Side-chain changes in a nanobody against a TonB-dependent receptor

The target is a TonB-dependent receptor from a Porphyromonadaceae bacterium, possibly just one domain of it. The site combines strands bearing charged and hydrophobic side chains with neighboring loops.

Target sequence: MKKILITGLFLLSMLQLSAQELAGAFKEGNDSISFAGNKVIFNLSDFSGLSNIKTGEGEFEQTGRYLLVHTNTYSGEKSSFEPSDATLKDSTVIKVVSNNHYVLPGILVELLNKSHKTIAGKVSDENGIVYVEKDPKIVHIKISALGYDEIEFPYNPQQDYLVSVVKKDIIENQTVAFKIDKPDEETLSILLLSDEFEAKNNLEKALEKLDKRAVKNNQLPKQLKKVYIPIYYR

Starting nanobody: EVQLQASGGGLVQPGGSLRLSCAASGIISRITMMSWYRQAPGKQREVVATIRSSGRITYQDSVEGRFTISRDMAKNTVYLQMNSLKPEDTAVYFCNALVKGDTFYDYWGQGTQVTVSS

Here is the predicted structure of the unmutated complex.
Amino acid sequence: MKKILITGLFLLSMLQLSAQELAGAFKEGNDSISFAGNKVIFNLSDFSGLSNIKTGEGEFEQTGRYLLVHTNTYSGEKSSFEPSDATLKDSTVIKVVSNNHYVLPGILVELLNKSHKTIAGKVSDENGIVYVEKDPKIVHIKISALGYDEIEFPYNPQQDYLVSVVKKDIIENQTVAFKIDKPDEETLSILLLSDEFEAKNNLEKALEKLDKRAVKNNQLPKQLKKVYIPIYYR
Amino acid sequence: EVQLQASGGGLVQPGGSLRLSCAASGIISRITMMSWYRQAPGKQREVVATIRSSGRITYQDSVEGRFTISRDMAKNTVYLQMNSLKPEDTAVYFCNALVKGDTFYDYWGQGTQVTVSS
């Protein structure tokens, strides 16, 4: 319950100073994090140097220099599929595109049995198309690729599929731990410590252990700049 | 089997507006989605906005809030309303239709030039 209502007591305002410091939007290139009340949405490129964007939304809490985000089901765009009537008798046709509808060659399409075990894999061609020989052992289709939100859906041999994949690593129903710092009013320094944080006992010790690991591994924070929102914006 | 006619390009100053049109003809009942792409000199062709037969719309991040894709079902025409134009929007704009036959086919219209310069 951060800076939610103007009706708050002055004593509560003093106790929530850290929450009030986390307000508004911060961006740098494709990296962003936005705070509104006790809610947050983040889109942060992979700190390991991969080109995927880690994305999540939920409620946050701050303890010292640490930010904990408790992610919910993501309300934004996820990977999706659209069935249509199959037209080839021997093959299922699958077209793979990005959510912005770029054709995606070189994407692995996995064919799964009823136990969710991969029994075959096919790679999309230069037109983003995969031809799958119909086989009663195939029960699910799965598309996963580095930097993309994976999708798995039931296979129907009477259908062909248009699959749209989102170039994000969407983190749902996890606690994401960050280390943060505000060197000035215009800058948020942020470092991902864990995207699946659990602390059974001493929360502070668990976070400090992750922080020490990040230092030992020479992990560098991102520097995000505050975005000014006009009073008429929304 | 599907023909696309794009029009509406032109020269405008920054902050101006243009409306592109893409009329579809032929076997249009099998169109699954229509898109606007653009290609700036020396750059790869990129998707700008897409509208699916379901009505679902997707925008490139750099144009969201400024561009609006819409569809006239009676005229089988897709529009791209471009507001608050910037010099970086300068490109040849193409419309595309994705058609489901025995496989997926992309059909392309001729490009229409959009130039934003002060």

All structures and binding effects here are computed, not measured. Numbering runs sequentially along each chain, without an antibody scheme. Each design alters the running best, initially the starting nanobody, and is compared with it.

1. The binder's CDR3 residue Phe104 packs against target Val93, Lys95, Tyr161 and Leu162. What does Phe104Lys do? Prediction: It is expected to reduce affinity sharply, leaving no reliable pose, and is dropped. Lysine probably suits this patch poorly because it replaces a hydrophobic ring with a positive charge near the target's own Lys95.

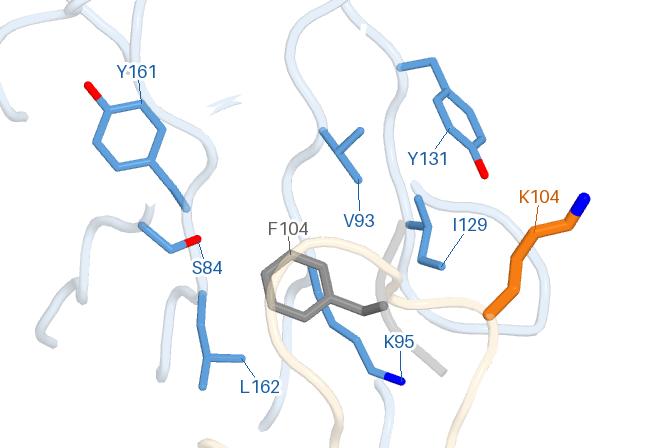
Phe104Lys overlaid on the earlier pose near target Val93, Lys95 and Leu162, with the old side chain gray, the new one orange and target residues blue. Only one of the repeated predictions is pictured each time, with dashes for its possible hydrogen bonds; the text follows the consensus of the predictions, so the two can differ.

2. Binder Tyr59 in CDR2 grazes target Asn100, while Thr103 in CDR3 packs against and hydrogen-bonds to target Tyr131. How does Tyr59Leu/Thr103Gly fare? Prediction: The pair is predicted to be severely damaging and is discarded. The binding position becomes uncertain. Glycine removes the side chain that engages Tyr131 and may loosen the loop, though Tyr59Leu could also contribute.

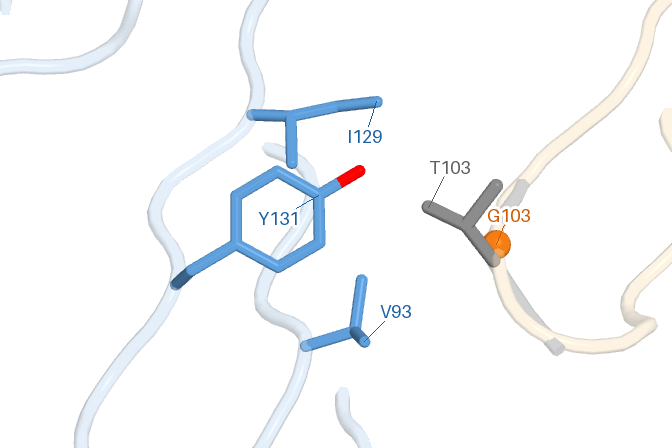
Thr103Gly beside target Val93, Ile129 and Tyr131.

3. Binder Thr32 in CDR1 makes no steady contact, and Thr58 in CDR2 brushes target Glu77, Asn99, Asn100 and His101. What follows from Thr32Ile/Thr58Asp? Prediction: The predicted effect is positive, and this becomes the running best. Ile32 only skims target Leu162, Asp58 sits near the like-charged Glu77, and binder Val47 stops packing on His101. These contacts do not explain the gain.

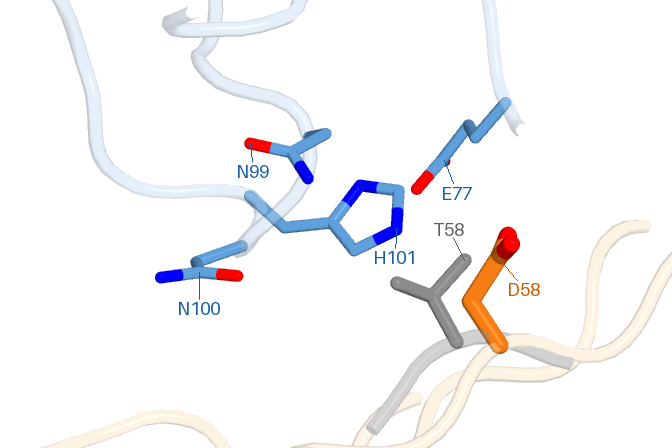
Thr58Asp with target Glu77, Asn99, Asn100 and His101.

4. Binder Ile57 in CDR2 has no lasting contact, while Phe104 lies on the patch around target Val93 and Leu162. What about Ile57Leu/Phe104Tyr? Prediction: The pair is expected to enhance affinity, and both changes are carried forward. Tyr104 retains the ring's packing, reaches target Asp160 and hydrogen-bonds to the backbone of Tyr161 and Leu162. Elsewhere, binder Tyr37 gains packing on target His101 as Thr50 loses it, and binder Lys100 trades a hydrogen bond to target Thr87 for packing on Ser84. Since Leu57 still has no steady contact, tyrosine's added hydroxyl is the likelier cause, although neither change is tested alone.

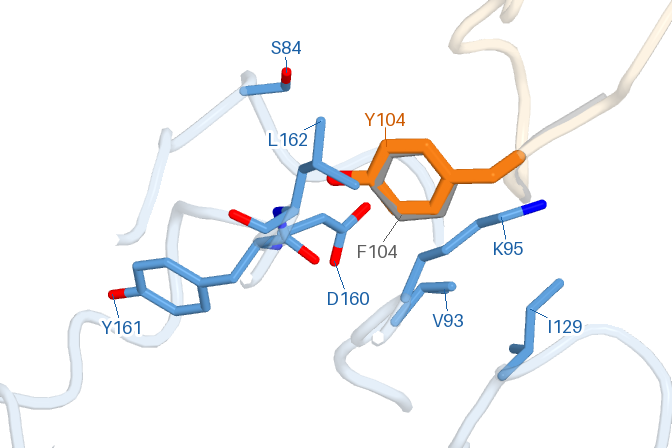
Phe104Tyr among target Val93, Lys95, Asp160, Tyr161 and Leu162.

5. Binder Ile32 lightly touches target Leu162. How does Ile32Leu compare? Prediction: It is predicted to be tolerated, with no clear gain, so Ile32 stays. Leucine grazes target Glu82, Ser84 and Leu162, and binder Tyr37 and Arg45 pick up contacts with target Tyr102. This peripheral position seems to accept either hydrophobic shape.

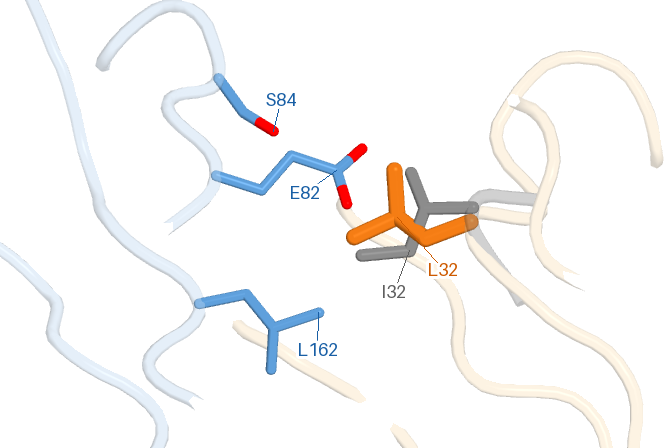
Ile32Leu near target Glu82, Ser84 and Leu162.

6. Binder Lys100 in CDR3 packs against target Ser84 and Asp160 and forms a salt bridge with the latter. What is the effect of Lys100Glu? Prediction: It is predicted to destabilize the complex greatly and is not kept. No dependable pose emerges. Reversing the charge presumably turns attraction to Asp160 into repulsion.

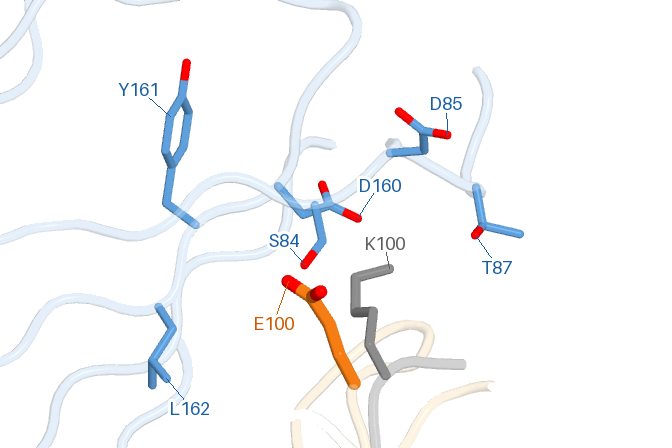
Lys100Glu overlaid on the earlier pose near target Ser84, Thr87 and Asp160.

7. Binder Thr103 hydrogen-bonds to target Tyr131, and Tyr104 combines ring packing with bonds to the target backbone. What happens with Thr103Val/Tyr104Met? Prediction: The predicted effect is strongly negative, with no convincing placement, and the running best stands. Both changes remove a hydroxyl, and methionine also gives up the flat ring. Either loss could be responsible.

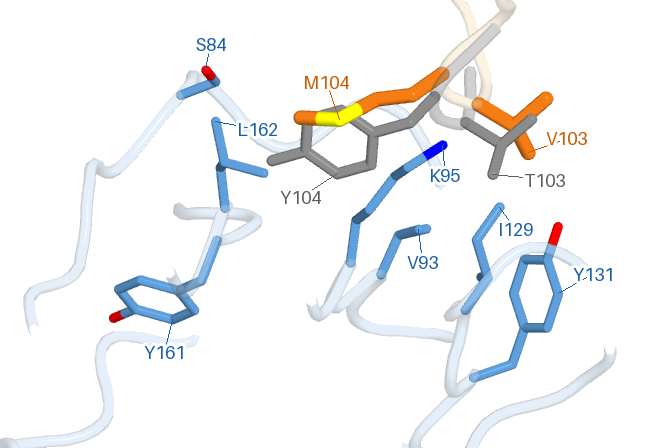
Thr103Val/Tyr104Met overlaid on the earlier pose near target Val93, Tyr131 and Leu162.

8. Binder Lys100 pairs with target Asp160, and Tyr104 packs between target Val93 and Leu162. How does Lys100Arg/Tyr104Trp perform? Prediction: The pair is predicted to diminish binding steeply and is set aside. The pose is unresolved even though positive charge and aromatic character remain. One or both bulkier side chains may fit badly, and tryptophan lacks tyrosine's hydroxyl.

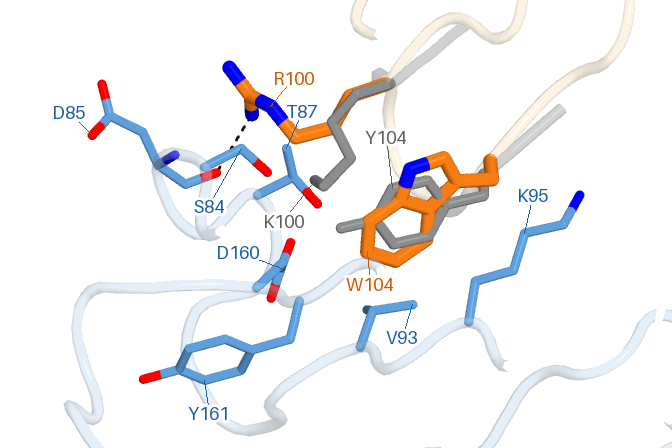
Lys100Arg/Tyr104Trp with target Ser84, Thr87, Val93, Lys95 and Asp160.

9. Binder Ser35 in CDR1 just reaches target His101, while Tyr104 contacts target Val93, Lys95 and Asp160 through Leu162. What does Ser35Asn/Tyr104Ser bring? Prediction: A large drop in affinity is expected, and neither change is retained. No trustworthy pose remains. Serine has a hydroxyl but is probably too short to cover the patch or reach the same backbone atoms. Asn35 may share the blame.

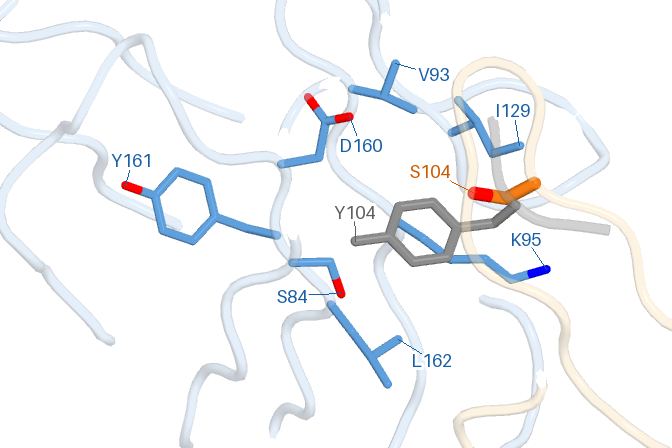
Tyr104Ser overlaid on the earlier pose near target Val93, Lys95, Tyr161 and Leu162.

10. Binder Lys100 lies against target Ser84 and bridges to Asp160. What comes of Lys100Tyr? Prediction: The change is predicted to be highly damaging, leaving the pose undefined, and Lys100 stays. A neutral ring cannot form the salt bridge. Taken with Lys100Glu, this suggests a need for a slender, positive side chain.

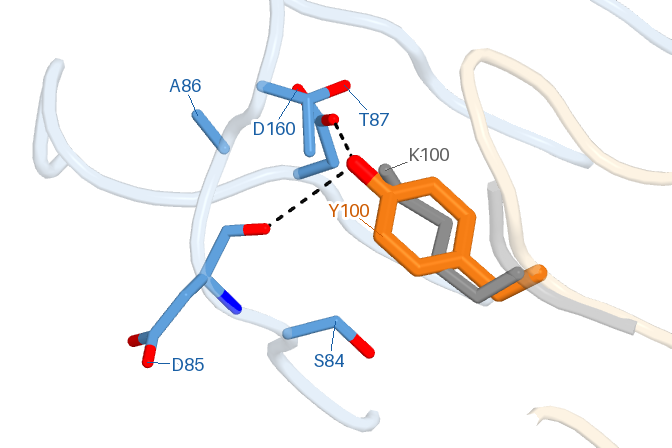
Lys100Tyr beside target Ser84, Asp85, Thr87 and Asp160.

11. Binder Asn96 at the base of CDR3 makes only glancing contact with target His101. What does Asn96Leu do? Prediction: It is predicted to boost binding and joins the running best. Leu96 packs against His101, while binder Met33 loses its packing there and binder Tyr37 loses its hydrogen bond to that residue's backbone. A nonpolar surface against the histidine ring apparently outweighs those losses.

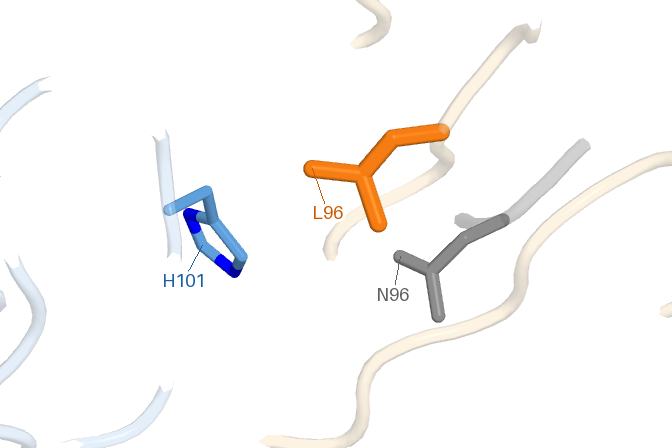
Asn96Leu next to target His101.

12. Binder Arg52 in CDR2 packs against target Glu82 and forms a salt bridge with it. How does Arg52Tyr fare? Prediction: The predicted effect is about neutral, so Arg52 remains. Tyr52 preserves the packing, and binder Arg56 takes up a salt bridge with Glu82, which may compensate. Binder Met33 also gains packing on target Leu162 as Tyr104 loses it.

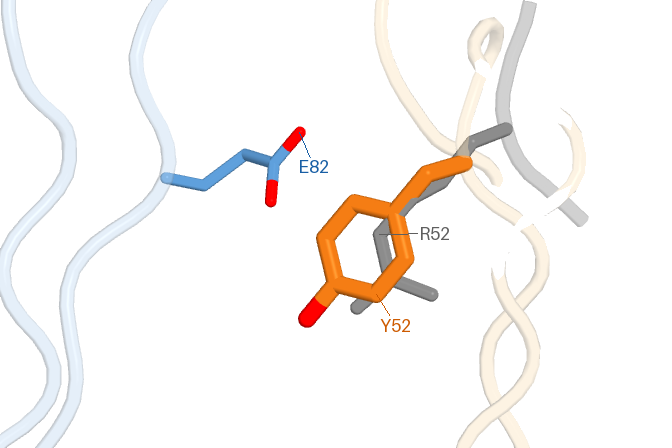
Arg52Tyr next to target Glu82.

13. In the binder's CDR3, the Gly101 backbone hydrogen-bonds to target Thr87, and Asp102 packs against target Leu88. What results from Gly101Leu/Asp102Ser? Prediction: The pair is predicted to destabilize the complex and is not adopted. Both new residues bond to Thr87 through their backbones, but the Leu88 packing disappears. That loss, or strain from replacing a flexible glycine, could account for the decline.

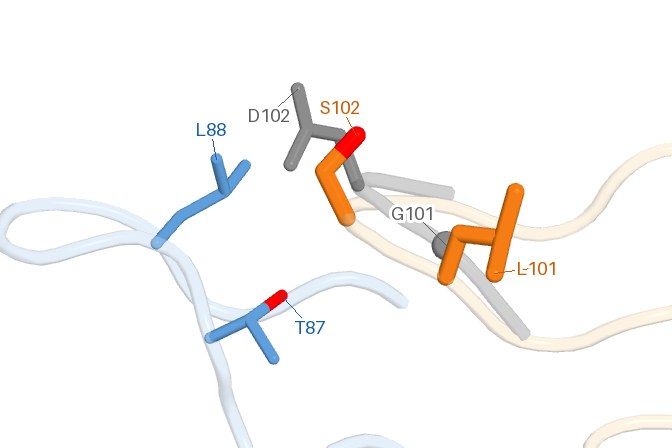
Gly101Leu/Asp102Ser with target Thr87 and Leu88.

14. Binder Leu96 rests on target His101, and Tyr104 now also reaches target Ile129 and bonds to the backbone from Asp160 to Leu162. What about Leu96Ile/Tyr104Asp? Prediction: Affinity is expected to fall drastically, with no credible pose, and both changes are dropped. Aspartate probably leaves the hydrophobic patch uncovered while placing a like charge near Asp160. The part played by Ile96 cannot be separated.

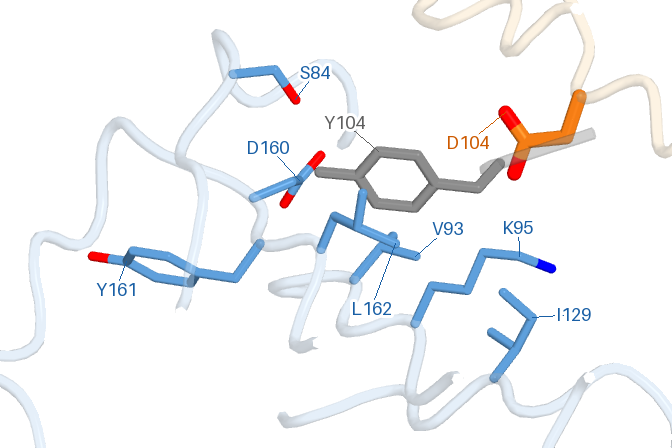
Tyr104Asp overlaid on the earlier pose near target Val93, Lys95, Asp160 and Leu162.

The overall best is design 11, carrying Thr32Ile/Ile57Leu/Thr58Asp/Asn96Leu/Phe104Tyr. It is predicted to bind far better than the start, with a confidently modelled interface.

Final nanobody: EVQLQASGGGLVQPGGSLRLSCAASGIISRIIMMSWYRQAPGKQREVVATIRSSGRLDYQDSVEGRFTISRDMAKNTVYLQMNSLKPEDTAVYFCLALVKGDTYYDYWGQGTQVTVSS

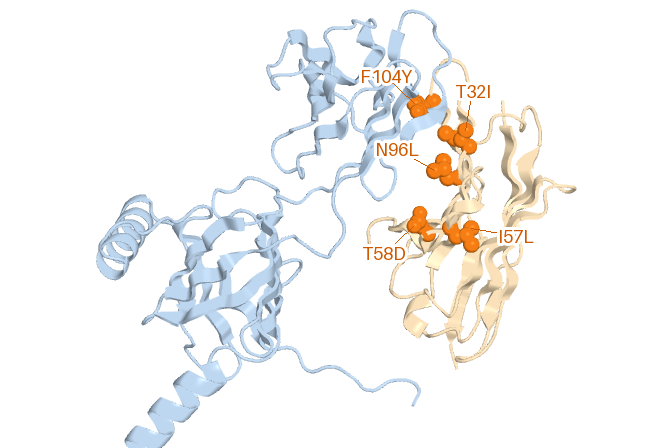
The final complex, with the target pale blue, the binder pale orange and side chains that differ from the start as orange spheres.

The predictions favor a binder anchored by CDR3. They favor tyrosine at 104, covering target Val93, Lys95, Ile129 and Leu162 while bonding to the backbone; lysine at 100, paired with target Asp160; and leucine at 96, against target His101. On evidence from paired changes only, they also favor keeping binder Gly101, Asp102 and Thr103 facing target Thr87, Leu88 and Tyr131. Binder Leu98 and Asp106 engage target Lys95, and framework Tyr37, Arg45 and Val47 hold the target loop from Asn100 to Tyr102, though these positions are untested. Binder positions 32 and 52 allow some latitude. The predictions argue against an acidic or aromatic residue at 100, lysine at 104 and, less directly, a small, acidic, flexible or oversized replacement for Tyr104.